# Reading side-chain swaps in a minibinder against ThiS

The target is the bacterial thiamine biosynthesis protein ThiS.

Target sequence: MAGSSAGGLPAGPGFATFSAMAATIAIEVNGERREVPAPATVADLLARIGLDPRKVAVERNLEIVPRSTYATTALAAGDRLEIVHFIGGG

Starting minibinder: ELFDIVEQVEVSPTLYALGFALLRDGEVIGYFEIMRARGRYHVDFLDANLNLIREYPNLSKEEAKEIFDEVMRDHREFAKKFEDRIFNF

The predicted pose of the binder on its target:
């Protein structure tokens, strides 16, 4: 006498698995750690933190970043930036 | 005529920067900006809308001083307020 009662859970449905994640890098801005999406440029960082690139000076790893290169200067993990703002510069 | 509009939000241990508005008849016609890090200087000229006109990267102190002196040629008393802070640091 064998009776079986069918009530098994279906095998878990195929989930779409997330294998894509936004990469971030850790940098230091004015002495404070910040995580930013990668890849990112100096221009991207300025936009993200709400600073007008026409009104700032930027030093990266102890070298001044020329304003003309903000959009092409890639950030890397461990970068150290100092950013100052020209209040009277318009 | 040069008008002094100079401020920094922060002075970092490694980056020093000053900006100056250039005026004619009371209206801003452009900006002169000078930056220093680790003994190297950077100078920018901007138009009244803050568009970059000219950029002098990676200058020596002497090269930066030449540009500063040319900009300030007719404004030496004004320039003296800032010279030591920019060039004798």
């Amino acid at each position: 006498m064998a009776g079986s009662s069918a009530g098994g859970l279906p095998a878990g449905p195929g989930f779409a698995t997330f294998s894509a994640m936004a990469a971030t890098i850790a940098i230091e801005v004015n002495g404070e750690r910040r995580e930013v999406p990668a890849p990112a440029t100096v221009a991207d960082l300025l936009a993200r933190i709400g600073l007008d690139p026409r009104k700032v000076a930027v030093e990266r790893n102890l070298e001044i970043v020329p304003r003309s290169t903000y959009a092409t200067t890639a950030l890397a993990a461990g970068d150290r930036l100092e950013i100052v703002h020209f209040i009277g510069g318009g | 005529e040069l008008f002094d509009i100079v401020e920094q939000v922060e002075v970092s241990p490694t980056l020093y920067a000053l900006g100056f508005a250039l005026l004619r008849d009371g209206e801003v016609i452009g900006y002169f900006e000078i930056m220093r890090a680790r003994g190297r200087y950077h100078v920018d000229f901007l138009d009244a809308n803050l568009n970059l006109i000219r950029e002098y990267p990676n200058l020596s102190k002497e090269e930066a001083k030449e540009i500063f002196d040319e900009v300030m040629r007719d404004h030496r008393e004004f320039a003296k307020k800032f010279e030591d802070r920019i060039f004798n640091f």

All structures and binding effects here are model predictions, and experiments might show something different.

## 1. S12N + R40M

In the starting binder, which served as the current lead, loop residue S12 rested against target E82, while strand residue R40 only grazed target I64. The mutant's complex was predicted to be looser. N12 scarcely reached E82, M40 stayed marginal, and binder L15 lost target V58. The larger asparagine may have fitted the loop less well, though the methionine could also have contributed.

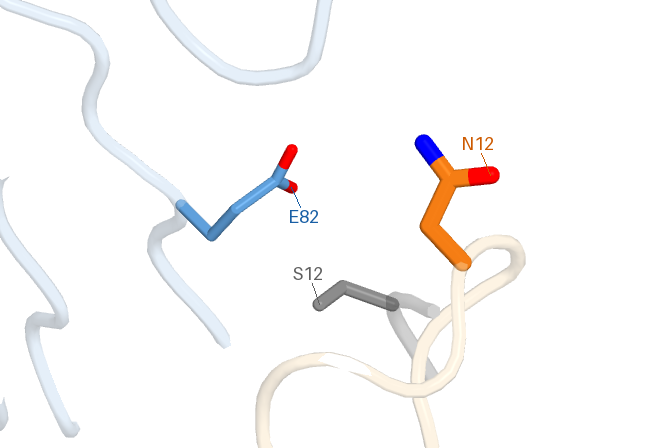
S12N beside target E82, with the old side chain in gray, the new one in orange and target residues in blue. Here and below, any dashes link polar atoms that lie close in one sampled model; only those that persist from model to model count as bonds in the text.

## 2. V9N + T14Y

Binder V9 brushed target H85 and I87, and T14, in the same loop, hydrogen-bonded to target E59 and leaned on L62. Compared with the current lead, this mutant showed a large loss of predicted affinity. N9 made only glancing contact, and Y14 kept target L62 but not the hydrogen bond. Elsewhere, contacts with target I64, F86 and I87 were reshuffled. Tyrosine's hydroxyl probably sat too far out to replace threonine's.

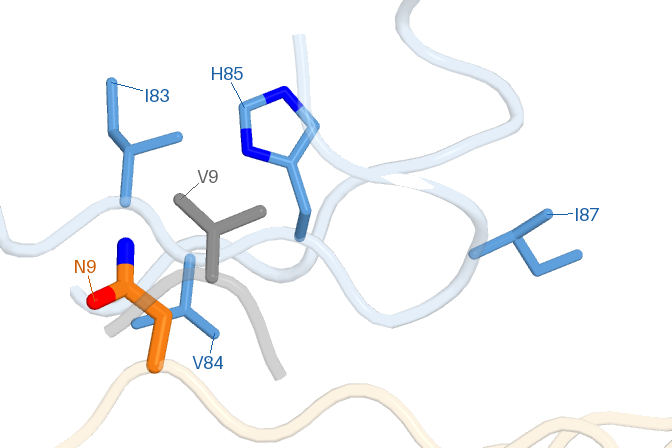
V9N with target I83, V84, H85 and I87.

## 3. Y31T + H42E

Both swaps fell on binder strands, where Y31 had no steady partner and H42 lay against target I64 and P66. With them, the modelled complex seemed more tightly bound, and the mutant became the current lead. E42 kept histidine's partners and T31 remained unengaged, while binder P57 gained target P66 and L15 lost target I64. Glutamate might suit the positive charge of nearby target R67, but no salt bridge appeared, and neither swap could be credited alone.

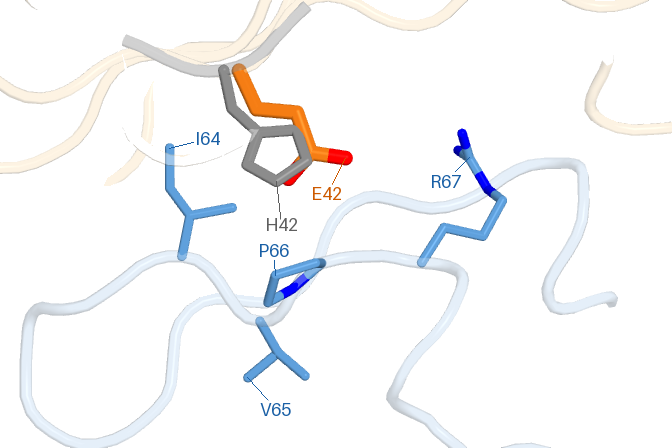
H42E with target I64, V65, P66 and R67.

## 4. Q8I + L15N

Binder Q8 touched target I87 and G88, and L15 nestled among target A57, V58, E59, E82 and V84. These loop swaps sharply reduced predicted binding. Neither new residue held a steady contact, although binder A37 picked up target E63. Leucine can shield the nonpolar parts of such a patch from water, whereas asparagine needs hydrogen-bond partners, making L15N the likelier culprit.

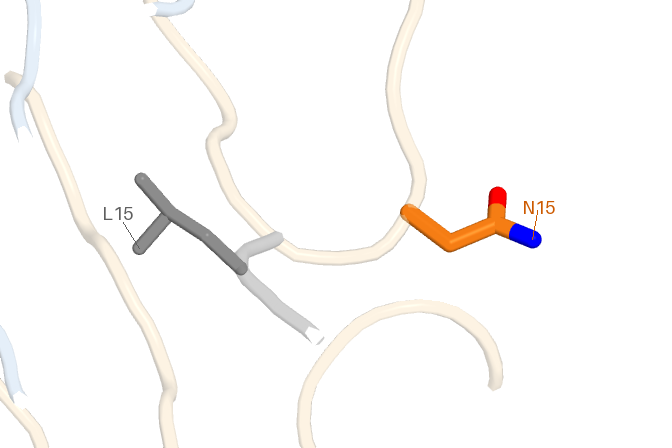
L15N, with the old binder laid onto the new pose and no target residue near enough to draw.

## 5. E42F + E55D

Binder E42 lay on target I64 and P66. Strand residue E55 touched target P66 and S68, hydrogen-bonding to S68 and to the backbone of R67 and S68. The predicted interface was far poorer than the current lead's. The mutant could not be placed with confidence, leaving its contacts unknown. Aspartate, one carbon shorter than glutamate, might have fallen short of the backbone, or phenylalanine might have crowded the site.

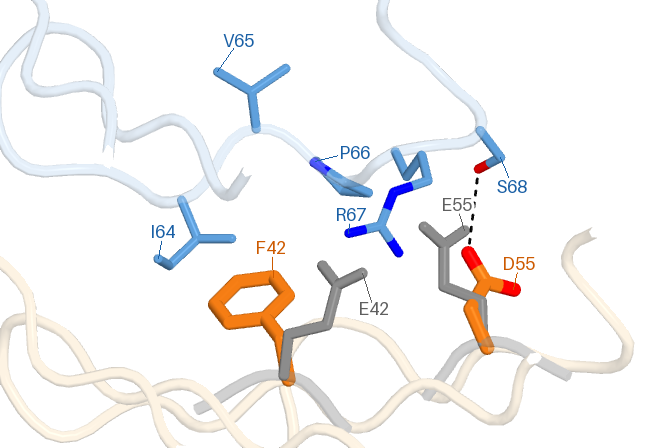
E55D and E42F with target I64, V65, P66, R67 and S68.

## 6. T14R + R38Y

Binder T14 hydrogen-bonded to target E59, and both it and loop residue R38 touched target L62. The net effect of these swaps was to lower predicted binding. R14 formed salt bridges with target E59 and E82 and a hydrogen bond to the backbone of R80, but also approached R80's positive charge. Y38 kept target L62, while binder A37 lost target E59. Repulsion and the cost of ordering a long side chain may have outweighed the new bonds.

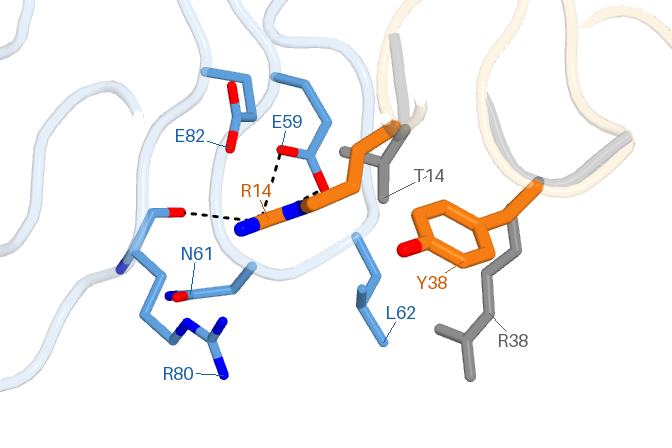
T14R and R38Y with target E59, N61, L62, R80 and E82.

## 7. I5L + E33K

On the binder's strands, I5 had no lasting contact, while E33 formed a salt bridge with target R67 and lay against F86. This mutant's complex was predicted to be tighter, and it became the current lead, carrying Y31T + H42E along.

K33 kept target F86 and hydrogen-bonded to the backbone of target R54. Its salt bridge was gone, as was binder D44's with target R67. L5 stayed unengaged, but nearby V6 gained target G88, Q8 gained V84, and E7 paired backbone to backbone with I87. Closer seating along the target's tail plausibly repaid the lost bridges, though either swap could have caused it.

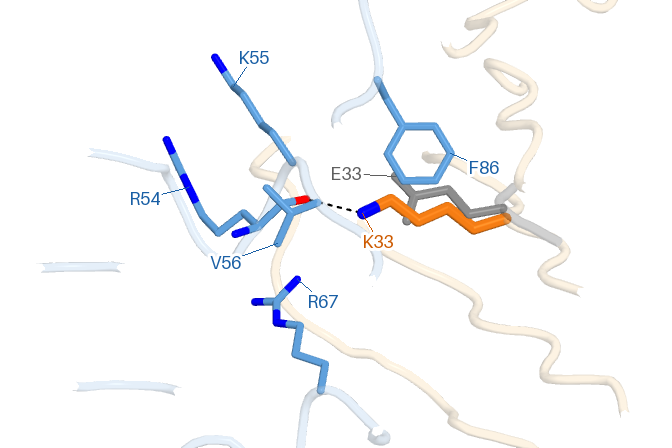
E33K with target R54, K55, V56, R67 and F86.

## 8. V6L + E55I

Binder V6, on the first strand, lay against target G88 and G89, and E55 hydrogen-bonded to target R67 and S68. Relative to the current lead, predicted affinity fell steeply. No reliable pose emerged. Isoleucine's side chain cannot hydrogen-bond, so it presumably left those target groups unpartnered, although the larger leucine may also have mattered.

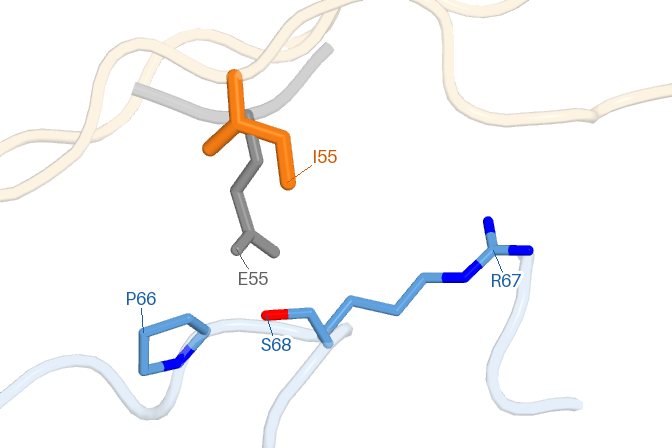
E55I by target P66, R67 and S68, with the mutant laid onto the earlier design's pose.

## 9. R38K + E55D

Binder R38 leaned on target L62, and E55 held the target's P66 to S68 stretch. With these charge-preserving swaps, the modelled complex seemed much more loosely bound. K38 kept target L62. D55 still hydrogen-bonded to target S68 but lost the backbone bonds and the packing. This suggested that position 55 needed glutamate's reach, and that charge alone was not enough.

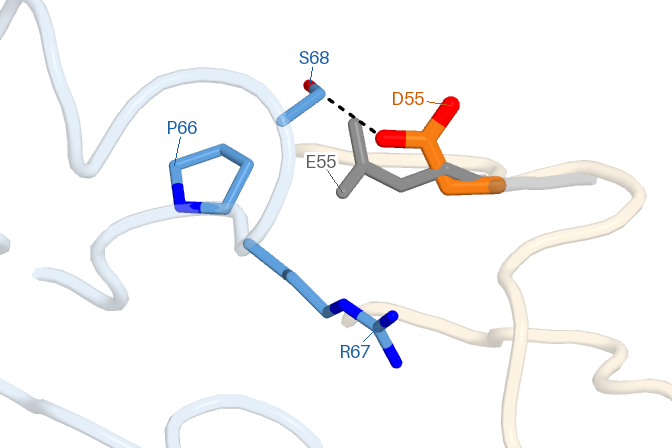
E55D with target P66, R67 and S68.

## 10. E7K + V9L

Both binder loop residues met target I87, E7 through a backbone hydrogen bond and V9 through packing. The swaps weakened predicted binding. Neither K7 nor L9 kept a steady contact, and binder Q8 lost target V84. Lysine offers the same backbone groups as glutamate, so the lost bond suggested that the whole segment had shifted.

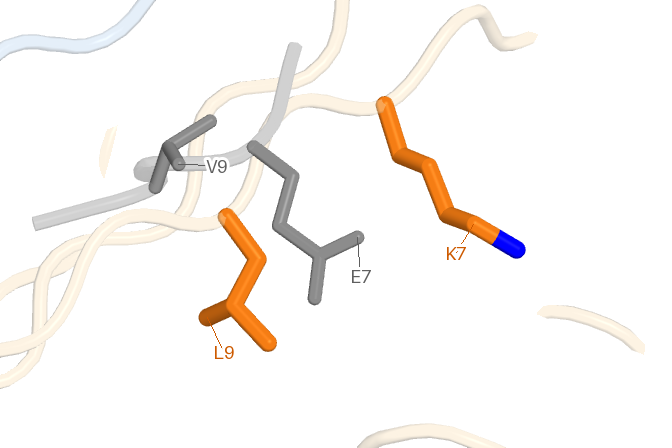
V9L and E7K, with the old binder laid onto the new pose and no target residue near enough to draw.

## 11. R36L + E55I

Binder strand residue R36 only skimmed target I64, whereas E55 was hydrogen-bonded to target R67 and S68. The interface was predicted to be much worse than the current lead's, and the binder's placement was uncertain. E55I had now fared badly beside different companion swaps, strengthening the inference that its missing carboxylate was responsible.

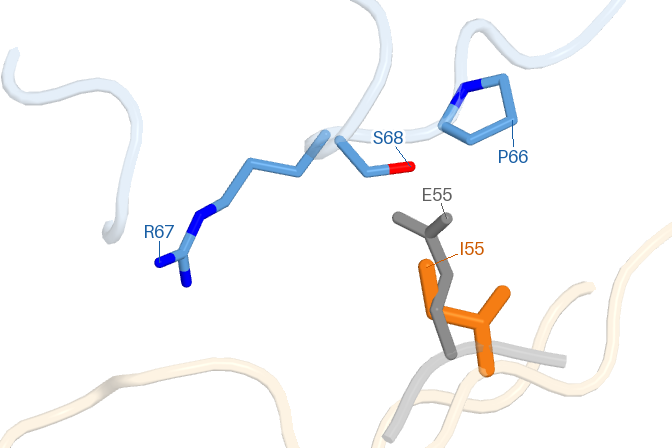
E55I with target P66, R67 and S68.

## 12. E42H + L50G

Binder E42 touched target I64 and P66. Loop residue L50 lay along target R54 and K55 and made a backbone hydrogen bond to R67. In essence, these swaps reduced predicted binding. The restored H42 kept the same partners, but G50 barely reached target R54. Binder L15 regained target I64 and D44 its bridge to R67, while E7 lost I87. Glycine removes packing surface and loosens loops, a plausible cause, though undoing H42E may have contributed.

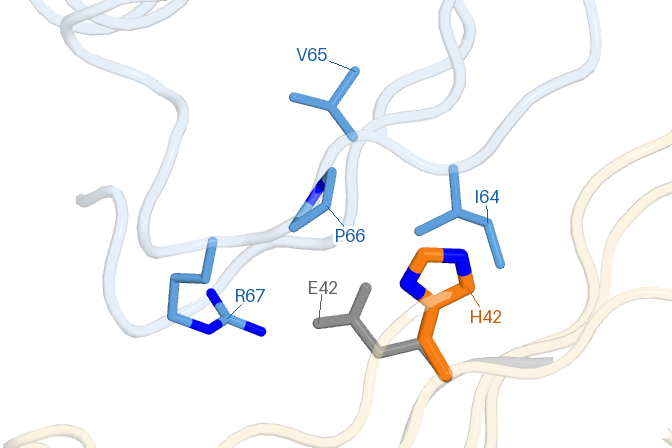
E42H with target I64, V65, P66 and R67.

## 13. V9F + E42M

Binder V9 sat against target I87, and E42 against target I64 and P66. The resulting complex was predicted to be far looser than the current lead's. M42 kept its partners and binder K33 gained a hydrogen bond to the backbone of target V56. However, F9 was unengaged, and binder V6, E7 and Q8 lost target G88, I87 and V84, respectively. The bulky ring may have unseated this segment.

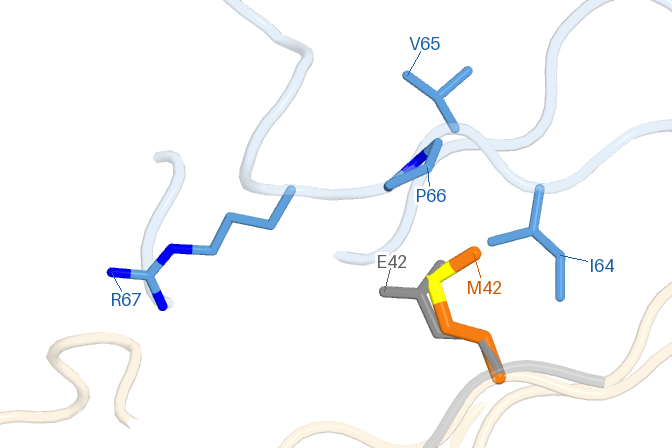
E42M with target I64, V65, P66 and R67.

## 14. V6S + P57Y

Binder V6 rested on target G88 and G89, and loop residue P57 on target P66. Against the current lead, the mutant lost predicted affinity. Y57 kept target P66, S6 hydrogen-bonded to the backbone of target F86, and K33 to that of V56. Binder L5 now touched target I87 and paired with G88's backbone, while E7 and V9 lost target I87 and Q8 lost V84. The segment appeared to have slid into a less favorable alignment.

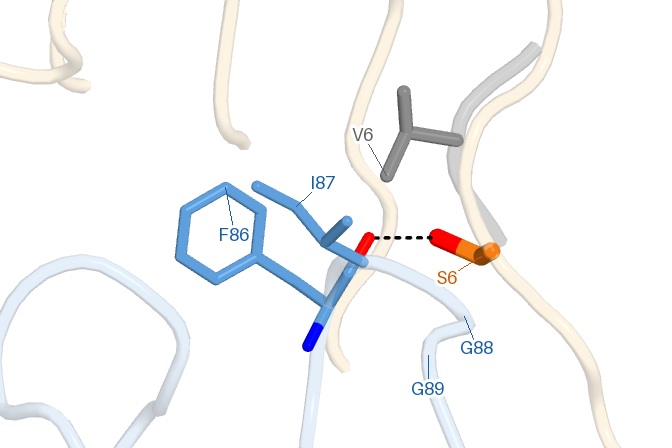
V6S with target F86, I87, G88 and G89.

## 15. V9D + L15Y

Binder V9 touched target I87, and L15 covered the patch around target A57 and V84. With these swaps, the modelled complex seemed far more weakly bound. The pose was too doubtful to read contacts from. Aspartate makes a poor neighbor for isoleucine, and tyrosine may have overfilled the space that leucine occupied.

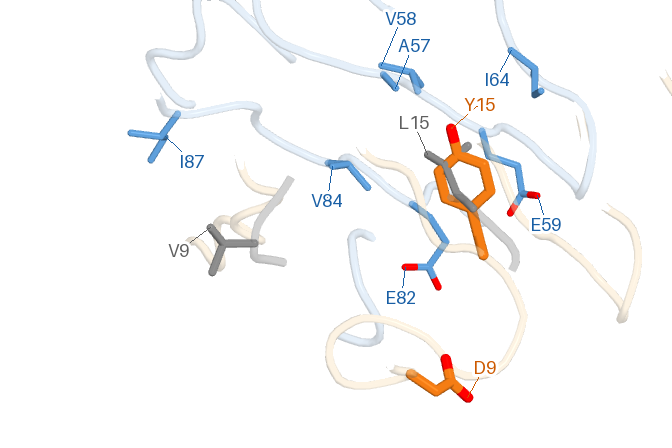
L15Y and V9D with target A57, V58, E59, I64, E82, V84 and I87.

## 16. R38K + E42D

Binder R38 touched target L62, and E42 touched target I64 and P66. Predicted binding was essentially unchanged, and the current lead stayed. K38 kept target L62, while D42 kept I64 but not P66. Both positions apparently tolerated a shorter side chain of the same charge, which pointed further to E55D as the damaging swap in mutant 9.

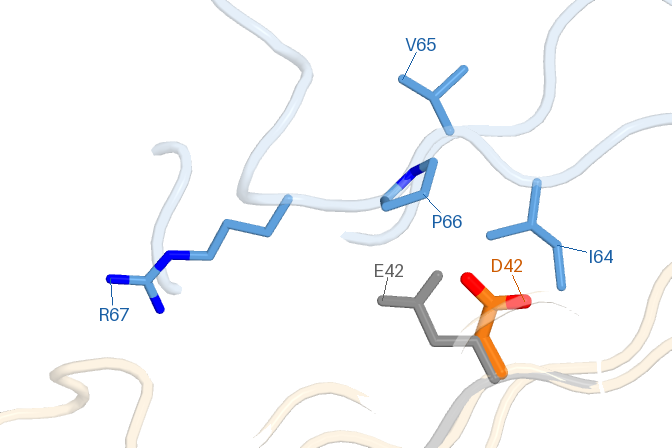
E42D with target I64, V65, P66 and R67.

## 17. P13N + T14H

In the binder loop, P13 grazed target E82, while T14 hydrogen-bonded to target E59 and touched L62. The predicted interface was poorer than the current lead's. N13 made no lasting contact, and H14 touched target E59 and L62 without the hydrogen bond. Binder E7 and V9 also lost target I87. Removing proline's rigidity and enlarging residue 14 could each have disturbed the loop.

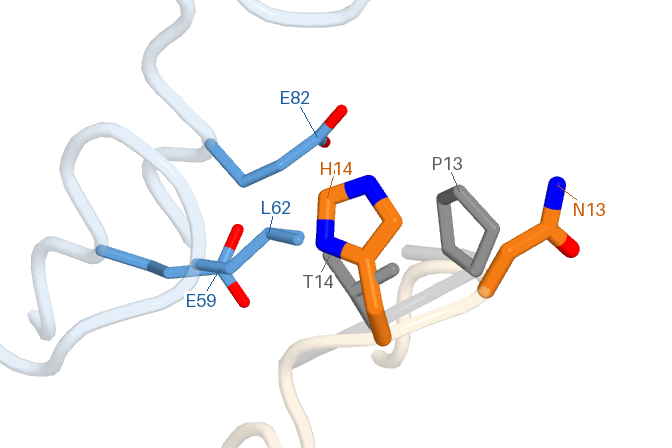
T14H and P13N with target E59, L62 and E82.

## What ThiS wants from a binder

The best design overall was mutant 7, carrying I5L + Y31T + E33K + H42E. It was predicted to bind better than the starting binder, with a confidently modelled interface.

Final sequence: ELFDLVEQVEVSPTLYALGFALLRDGEVIGTFKIMRARGRYEVDFLDANLNLIREYPNLSKEEAKEIFDEVMRDHREFAKKFEDRIFNF

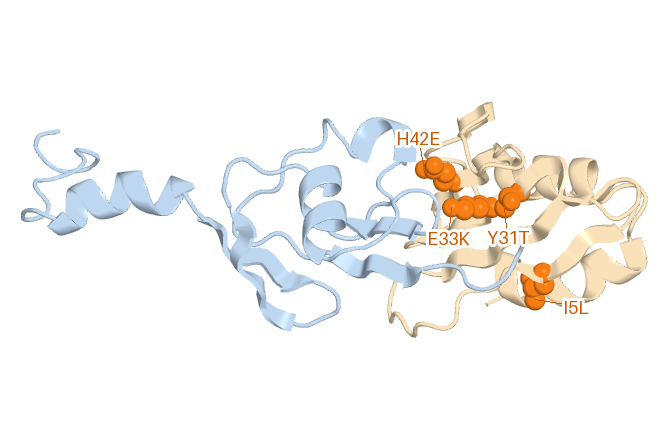
The whole final complex, with the target in pale blue, the binder in pale orange and side chains that differ from the start as orange spheres.

Because swaps came in pairs, preferences at single positions remained inferences. The predictions most clearly favored glutamate at binder position 55, long and polar enough to hydrogen-bond with the backbone of target R67 and S68. They also favored a medium-sized nonpolar leucine at 15, on the patch around target A57 and V84, and a small threonine at 14, bonding to target E59.

Along the target's tail, the models preferred compact valines at binder positions 6 and 9, with E7's backbone paired to target I87. Binder L50 against target R54 and K55, and K33 against F86, completed the favored arrangement. Binder position 38 accepted arginine or lysine, and 42 either acidic residue.

The predictions argued against shortening E55 or making it nonpolar, placing polar or aromatic residues at 9 or 15, enlarging T14, and stripping L50 to glycine. Extra salt bridges were no guarantee of tighter predicted binding, and the models seemed to favor side chains whose length and shape kept the binder's backbone seated on the target.